Editing a minibinder against a cupin domain protein

The target is a cupin type-1 domain-containing protein from Aurantimonadaceae.

Target sequence: MTVETHFFPTAEDIPNSNLPLIVITGEIEADQLTANDVQQRFRRHGWQGTWVYTVFDYWHFHLDGHEVLTCVSGEAVVGFGGEEANGGITLPMLPGDTVIVPAGVGHKRLSGSSEFKVVGGYPPGQSGTITRAGTVDVEASKREIAKLALPERDPISGAAPGALNAWH

Starting binder sequence: NENELSEEEILEKFQQKIPQMMQQFQDMMEQVEGDNEKEKKEIKEFFESQMENLEEEYEEESGGDSEEFQEFKKDFKEFIQ

Predicted structure:
């Protein structure tokens, strides 16, 4: 298992977060990577509101929840934190790759196969209302993000805090 | 035991999420620029997936299905059409 973190400064139209993006690779066994397996794994570890779909192809973020995404099929290149010129990065997402996206961190599918799917999920009481970059006041958004509770359990390992140690 | 929800309490817990999903759907559809039918289709597919997942969570927690929940699911699917 490999865990990496990436911090993103506030961008012009994207609040981002003081919390880092957490990238987890190599933790989920290949025979445990169906969409249903990953949805059940998230629920077992206290994450809820799960779904199976792609990542949208415009810059967006969530003000009402922190988000886990695990790739379960296909592949994509996904941008995080905004355009690279503004401090963002791009990452490949392959089956078994996971990101834990802090509320406010921008994300966008830049390319990918038609079979690209992720399972998404949220901590208790949180959700992933889509906010498109450029539609809200960034400083007000940062204040809303700061009110969110931190999740207690790593959605992948189930440990408290596991990879979420990067948020404490 | 004292921490377990009754069947009716479980149903109420899950049905309360439906108005939130409807509002999120409307907000996303209002943000679609012009007559972008591809984006509208993607939003509908996304919420269909969220409803299917909500049903699975309900069935896991309740130990079965509910005709009442199936009616909520049907109403939601009609709403997003």
């Amino acid at each position: 298992m490999t865990v990496e973190t990436h911090f993103f400064p506030t961008a012009e139209d994207i609040p981002n977060s003081n919390l880092p993006l957490i990238v987890i690779t190599g933790e989920i066994e290949a025979d445990q990577l169906t969409a249903n397996d990953v949805q059940q794994r998230f629920r077992r570890h206290g994450w809820q509101g799960t779904w199976v779909y792609t990542v949208f192809d415009y810059w967006h973020f969530h003000l009402d929840g922190h988000e886990v995404l695990t790739c379960v099929s296909g592949e994509a290149v996904v941008g995080f934190g905004g355009e690279e010129a503004n401090g963002g990065i791009t990452l490949p997402m392959l089956p078994g790759d996971t990101v834990i996206v802090p509320a406010g961190v921008g994300h966008k599918r830049l390319s990918g196969s038609s079979e690209f799917k992720v399972v998404g999920g949220y901590p208790p009481g949180q959700s992933g209302t889509i906010t498109r970059a450029g539609t809200v006041d960034v400083e007000a958004s940062k204040r809303e993000i700061a009110k969110l509770a931190l999740p207690e359990r790593d959605p992948i390992s189930g440990a408290a805090p596991g990879a979420l140690n990067a948020w404490h | 035991n004292e921490n377990e929800l009754s069947e009716e309490e479980i149903l109420e817990k899950f049905q309360q999420k439906i108005p939130q999903m409807m509002q999120q759907f409307q907000d996303m559809m209002e943000q679609v620029e012009g007559d972008n039918e591809k984006e509208k289709k993607e939003i509908k597919e996304f919420f269909e997936s969220q409803m299917e997942n909500l049903e699975e969570e309900y069935e896991e927690e309740s130990g079965g299905d509910s005709e009442e929940f199936q009616e909520f699911k049907k109403d939601f699917k009609e709403f997003i059409q």

Every structure described here, and every gain, loss or lack of change, is a computational estimate rather than a measurement.

Problem. The starting design is the first incumbent, the best design so far. What happens when Glu45, in the binder's second helix, is edited to Lys?

Solution. The candidate is predicted to bind more weakly. Glu45 lies against the target's Tyr53, a strand residue, and hydrogen bonds to it. Lysine reverses the charge and cannot accept a hydrogen bond, which may spoil that pairing, but the candidate's placement is too uncertain to show what it does instead. Glu45 stays.

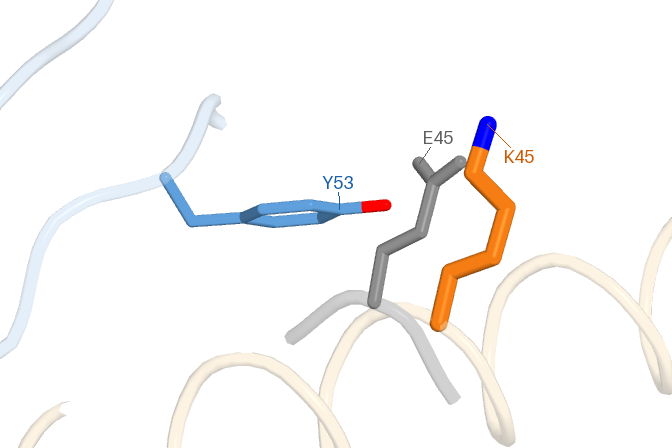
Binder Glu45 to Lys beside target Tyr53, with the old side chain in gray, the new one in orange and target residues in blue. Each close-up shows one of several predicted models, with close polar atoms joined by dashes; the text goes by what most predictions agree on, which may be fewer bonds.

Problem. How does the binder respond to editing Lys17 to Pro in its first helix?

Solution. The predicted effect is neutral. Lys17 hydrogen bonds to Gln48 in a target loop, whereas proline makes no lasting contact and is usually awkward in a helix. The bond therefore seems to contribute little. With nothing gained, the incumbent stands.

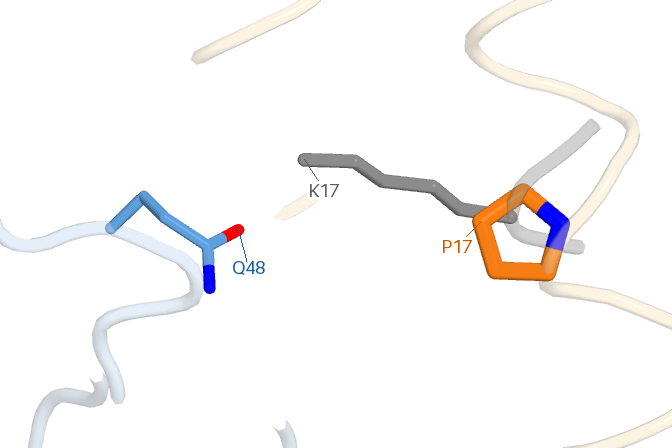
Binder Lys17 to Pro, shown with target Gln48.

Problem. What follows from editing Gln24 to Asn, Asp27 to Gln and Met28 to Gln together, all in the binder's first helix?

Solution. This candidate is predicted to bind more tightly. Gln24 hydrogen bonds to the target's Thr129 and rests against it. The shorter Asn24 still touches Thr129, but also packs against target Ile130 and bonds to its backbone. Met28 lies against the target's Phe56 and Ile130, while Gln28 leaves Phe56, stays on Ile130 and hydrogen bonds to Tyr58, Arg132 and the Ile130 backbone. Position 27 has no stable contact either way, and the binder's Phe46 now reaches Ile130 too.

A closer fit to the target loop around Ile130 may explain the gain, though no single edit can take the credit. All three carry forward in the new incumbent.

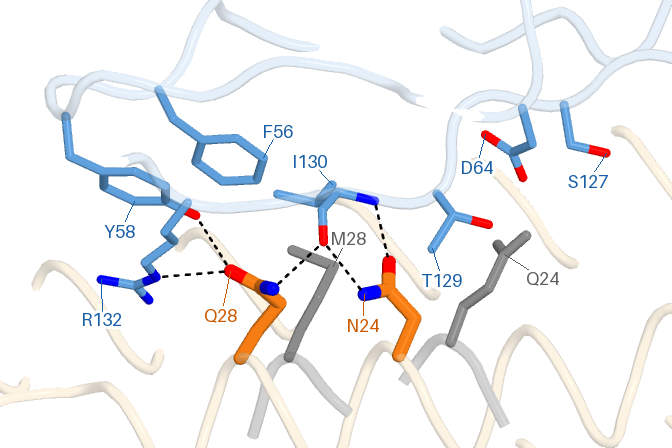
Binder Met28 to Gln and Gln24 to Asn, with target residues including Phe56, Tyr58, Thr129, Ile130 and Arg132.

Problem. Does it matter if Glu42, in the binder's second helix, is shortened to Asp?

Solution. The edit is predicted to diminish binding. In the incumbent, Glu42 packs against the target's Tyr53 and forms a salt bridge with its Arg109, while sitting near the like-charged target Asp57. Asp42 hydrogen bonds to Tyr53 and touches target Phe56, but loses the bridge and remains close to Asp57. The likely reading is that an acid here needs glutamate's reach to offset the repulsion. Glu42 is retained.

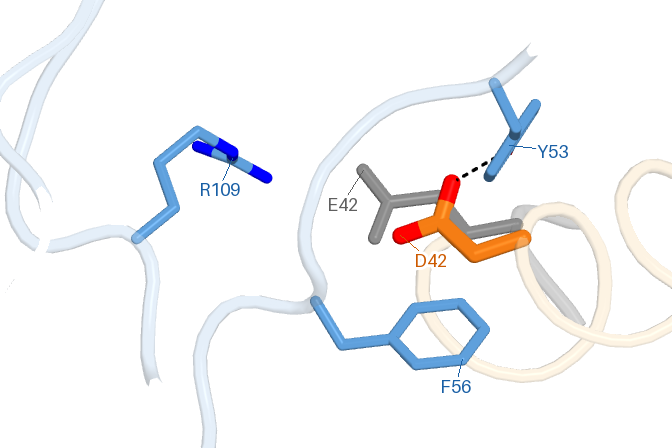
Binder Glu42 to Asp, with target Tyr53, Phe56 and Arg109.

Problem. What is the effect of editing Gln50 to Arg in the binder's second helix?

Solution. The predicted effect is positive. Both side chains pack against Trp51 on a target strand. Arginine's long chain and flat, charged tip suit an aromatic ring, so it may cover the tryptophan better. That is only an inference, since no new contact appears and the binder's Asn53 actually loses hydrogen bonds to target Arg43 and Thr50. Arg50 joins the incumbent.

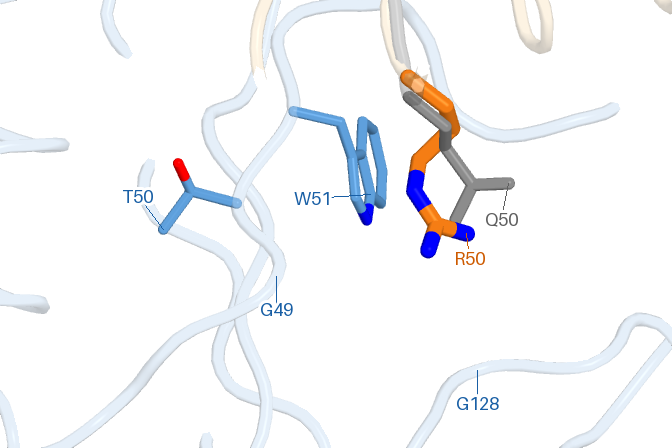
Binder Gln50 to Arg, with target Gly49, Thr50, Trp51 and Gly128.

Problem. How does a candidate fare with Lys38 to Ser, Glu57 to Phe and Glu60 to Asp, all in the binder's second helix?

Solution. It is predicted to bind far worse. In the incumbent, Lys38 sits near the like-charged target Arg109. Glu57 and Glu60 both form salt bridges with Arg43 on a target helix. Glu57 also hydrogen bonds to the target's Gly49 backbone and to Thr50, and Glu60 to the target's Gln40.

The candidate has no reliable docked arrangement, so its contacts cannot be read. Phenylalanine can supply none of Glu57's polar bonds, which makes it a plausible cause, but the edits are not separated here. None is kept.

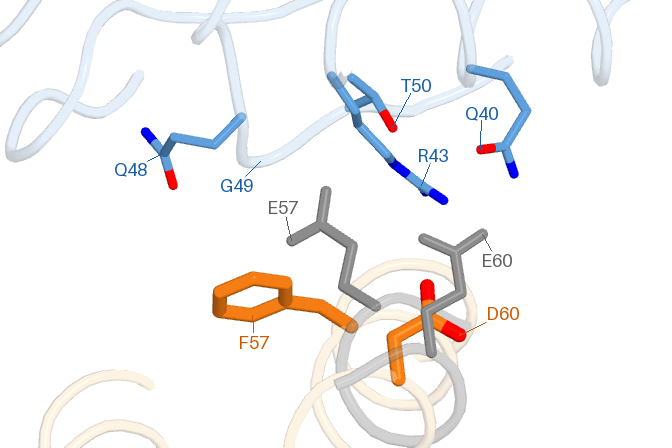
Binder Glu57 to Phe and Glu60 to Asp, with target Gln40, Arg43, Gln48, Gly49 and Thr50.

Problem. Back in the binder's first helix, what does editing Gln28 to Leu do?

Solution. The candidate scores above the incumbent. Leu28 keeps the packing against target Ile130 and gives up glutamine's hydrogen bonds to Tyr58, Arg132 and the Ile130 backbone. Elsewhere, the binder's Gln31 loses its bond to target Arg132, its Phe47 leaves Ile130, and its Glu39 is no longer close to the like-charged target Asp57.

Leucine favors helices and is a natural partner for isoleucine, whereas polar groups must shed water before they can bond. Those advantages, perhaps with the eased repulsion, may outweigh the lost bonds. Leu28 carries forward.

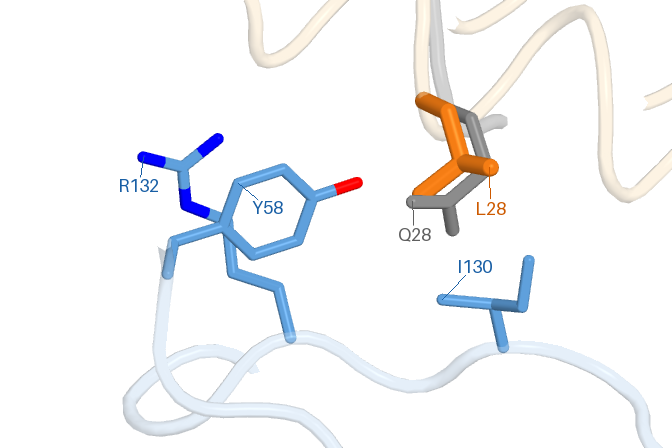
Binder Gln28 to Leu, with target Tyr58, Ile130 and Arg132.

Problem. What comes of editing Ile43 to Leu in the binder's second helix?

Solution. Predicted binding is essentially unchanged. Ile43 only grazes Phe56 in a target loop, while leucine, with its branch farther from the backbone, packs against the ring. Exchanging these similar hydrophobic side chains apparently adds too little to matter, and Ile43 stays.

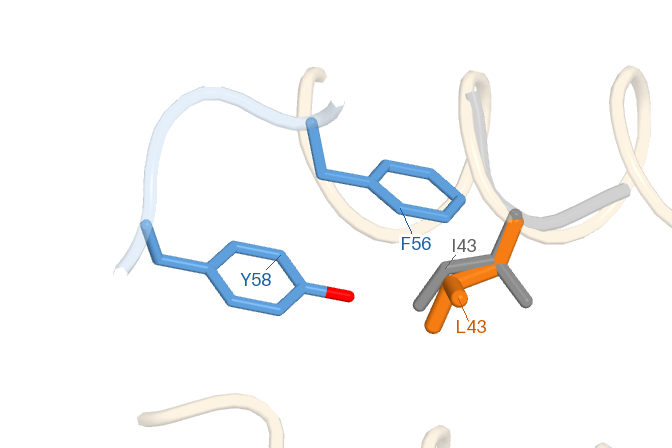
Binder Ile43 to Leu, with target Phe56 and Tyr58.

Problem. What if Asn53, in the binder's second helix, is edited to Gly?

Solution. The edit is predicted to boost binding. Asn53 hydrogen bonds to the target's Gln39 and packs against its Thr50 and Trp51. Glycine, having no side chain, merely brushes Thr50, and the binder's Glu57 also loses its salt bridge with target Arg43. These losses do not explain the gain, and glycine generally destabilizes helices. Possibly the spot is crowded, and removing the side chain lets the helix settle against the target. Gly53 enters the incumbent.

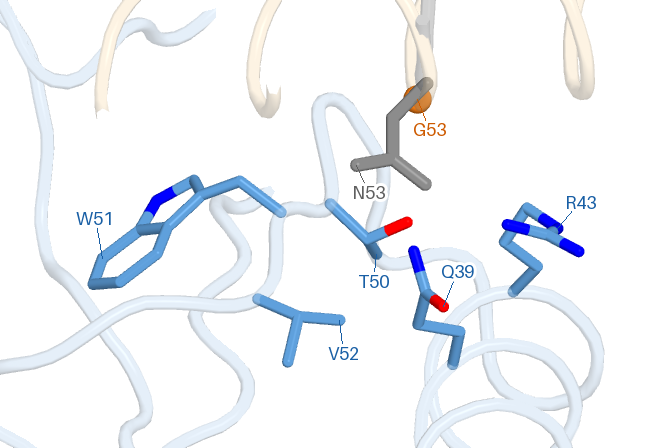
Binder Asn53 to Gly, with target Gln39, Arg43, Thr50, Trp51 and Val52.

Problem. What is the combined effect of Phe46 to Ile, Gly53 to Asp and Glu57 to Arg in the binder's second helix?

Solution. The predicted effect is strongly negative. Phe46 packs against the target's Trp51, Tyr53, Phe56 and Ile130; the smaller Ile46 keeps the aromatic partners but loses Ile130. Asp53 adds a salt bridge with target Arg43 and hydrogen bonds to Thr50. Arg57 gives up glutamate's bonds to target Gly49 and Thr50 and puts a positive charge beside Arg43, while the binder's Glu60 loses its bridge to that arginine.

The binder's Phe47 gains contact with target Ile130, and its Arg50 bonds to target Tyr122 and the Gly128 backbone, but the additions do not compensate. Charge repulsion, poorer packing and renewed crowding at position 53 could each contribute. The incumbent is unchanged.

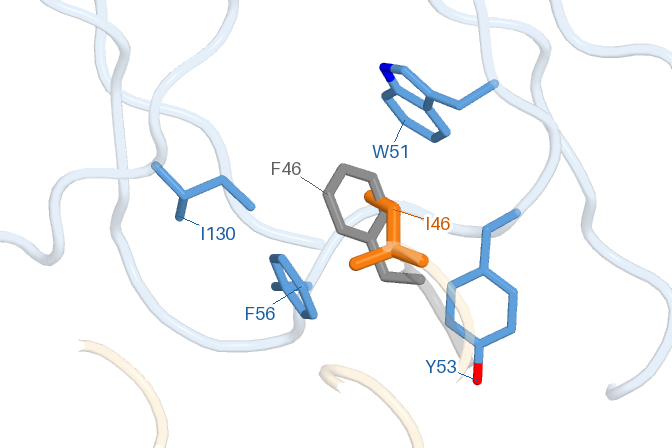
Binder Phe46 to Ile, with target Trp51, Tyr53, Phe56 and Ile130.

Problem. How does the binder do with Ser6 to Thr in a loop, plus Phe46 to Tyr and Glu57 to Asp in its second helix?

Solution. The candidate scores about level with the incumbent. Position 6 makes no steady contact before or after. Tyr46 keeps all of phenylalanine's packing partners, as suits another aromatic ring. Asp57 retains the bond to the target's Gly49 backbone, loses those to Thr50 and forms a salt bridge with Arg43, while the binder's Glu60 loses its own. The set seems to preserve the essential chemistry without improving it, and is not adopted.

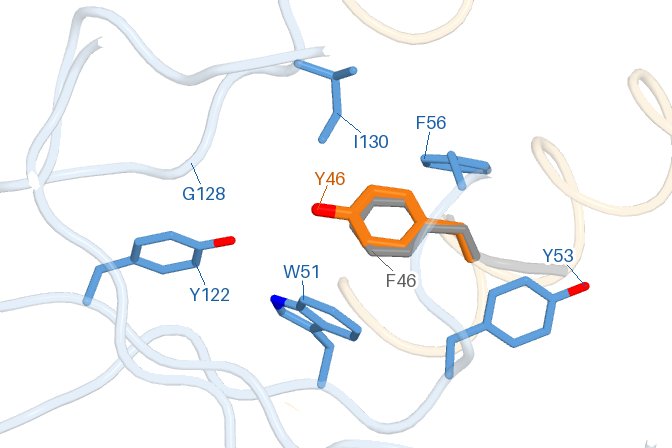
Binder Phe46 to Tyr, with target residues including Trp51, Tyr53, Phe56 and Ile130.

Problem. What does the binder's Glu57 to Asp do on its own?

Solution. The predicted effect is again neutral. The shorter acid loses glutamate's packing against target Arg43 and Gln48 and its bonds to Thr50, but keeps the Gly49 backbone bond and gains a salt bridge with Arg43. The trade looks even, suggesting that charge matters more than length here. Glu57 remains.

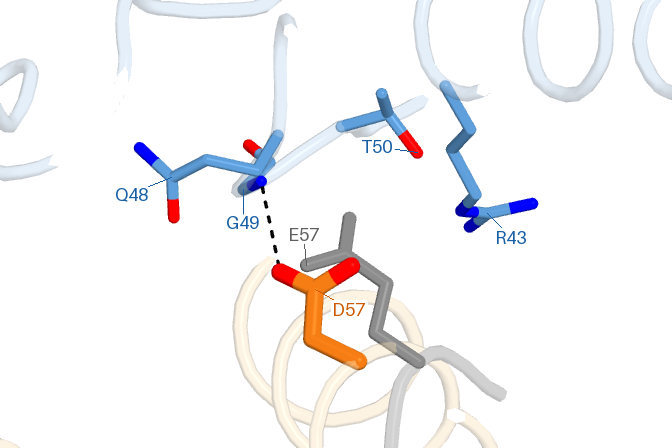
Binder Glu57 to Asp, with target Arg43, Gln48, Gly49 and Thr50.

Problem. Does editing Ser62 to Ala in the binder's second helix change anything?

Solution. The candidate is predicted to bind about as well as before. Neither residue has a lasting contact with the target, and any benefit from alanine's preference for helices does not show. Ser62 stays.

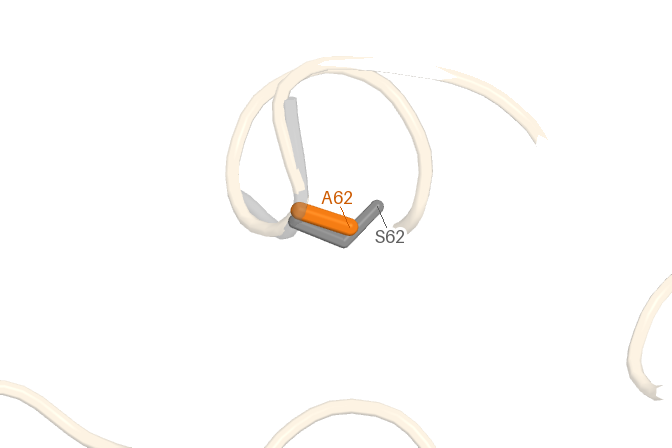
Binder Ser62 to Ala, with no target residue near enough to be drawn.

Problem. What happens when Glu39, in the binder's second helix, is edited to Gln?

Solution. Predicted binding holds steady. Glu39 rests against the target's Tyr58 and forms a salt bridge with its Arg132. The neutral glutamine keeps the packing and hydrogen bonds to both Arg132 and target Asp57, while the binder's Glu42 and Ile43 gain packing against target Phe56. These contacts may make up for the lost bridge, but the edit is not carried forward.

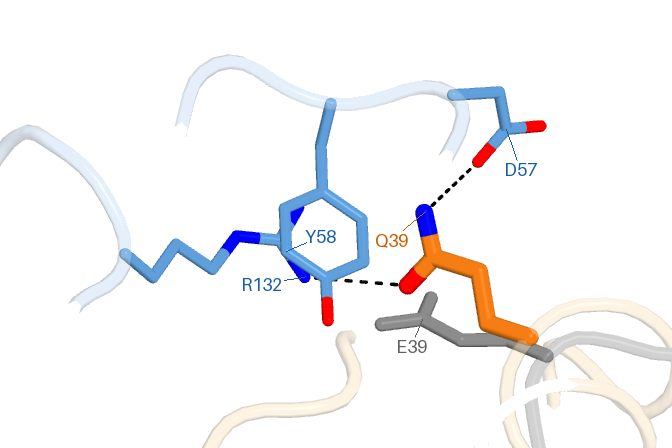
Binder Glu39 to Gln, with target Asp57, Tyr58 and Arg132.

Problem. And if the binder's Glu39 is edited to Asp instead?

Solution. This candidate also scores about the same as the incumbent. Aspartate loses the contacts with target Tyr58 and Arg132 and sits near the like-charged target Asp57. Since nothing visibly replaces those contacts, position 39 probably contributes little overall. Glu39 stays.

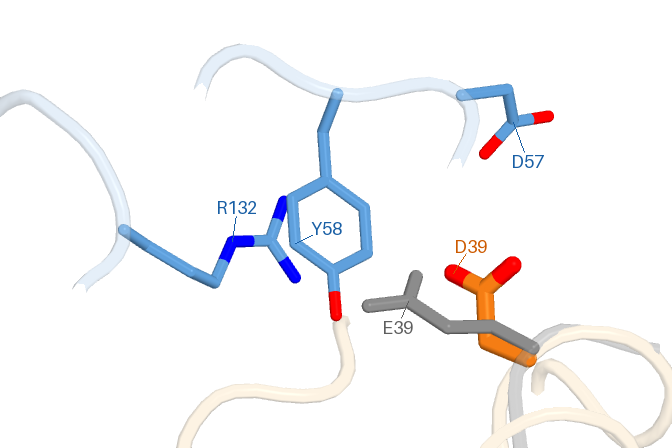
Binder Glu39 to Asp, with target Asp57, Tyr58 and Arg132.

Problem. What does the binder's Glu60 to Asp, in the second helix, do by itself?

Solution. No real change in binding is predicted. Glu60 forms a salt bridge with target Arg43, while the shorter aspartate holds no contact. The bridge may be dispensable because the binder's Glu56 also pairs with that arginine. This edit alone is thus unlikely to explain the large drop when it accompanied Lys38 to Ser and Glu57 to Phe. The incumbent stands.

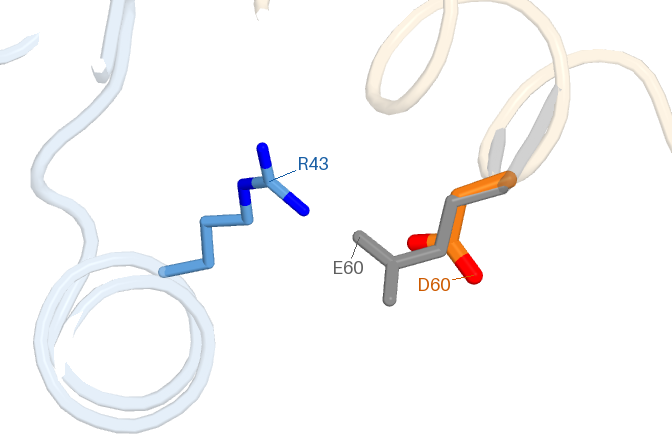
Binder Glu60 to Asp, shown with target Arg43.

The best design overall carries Gln24 to Asn, Asp27 to Gln, Met28 to Leu (by way of Gln), Gln50 to Arg and Asn53 to Gly. It is predicted to bind far better than the starting design, with a confidently modelled interface.

Final binder sequence: NENELSEEEILEKFQQKIPQMMQNFQQLMEQVEGDNEKEKKEIKEFFESRMEGLEEEYEEESGGDSEEFQEFKKDFKEFIQ

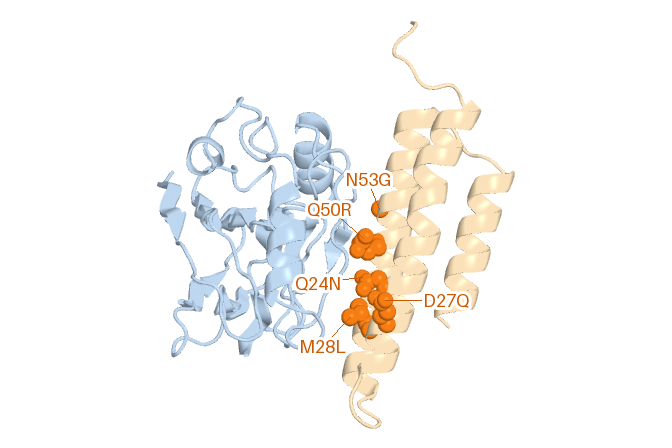
The whole final complex, with the target in pale blue, the binder in pale orange and the side chains that differ from the start as orange spheres.

What does this target want from a binder? The predictions favor covering its Trp51, Tyr53, Phe56 and Ile130 with an aromatic ring at binder position 46, flanked by Arg50 on Trp51 and Leu28 on Ile130. Binder Asn24 also fits the Ile130 loop, though it is never tested alone. They favor glutamate at binder positions 42 and 45, the first reaching target Arg109 and the second bonding to target Tyr53.

Near the target's Arg43, Gly49 and Thr50, the predictions favor glycine at binder position 53 and either acid at 57. Binder Ser49, which bonds to the target's Val52 backbone, and Glu56 belong to the modelled interface but are untested. Binder positions 17, 39, 43, 60 and 62 tolerate the edits tried.

The predictions argue against lysine at binder position 45 and aspartate at 42. They also disfavor phenylalanine or arginine at 57, and isoleucine at 46 or aspartate at 53, although that evidence comes only from combined edits. Finally, they give no reason to chase hydrogen bonds for their own sake, since at binder positions 28 and 53 the favored residue gives them up.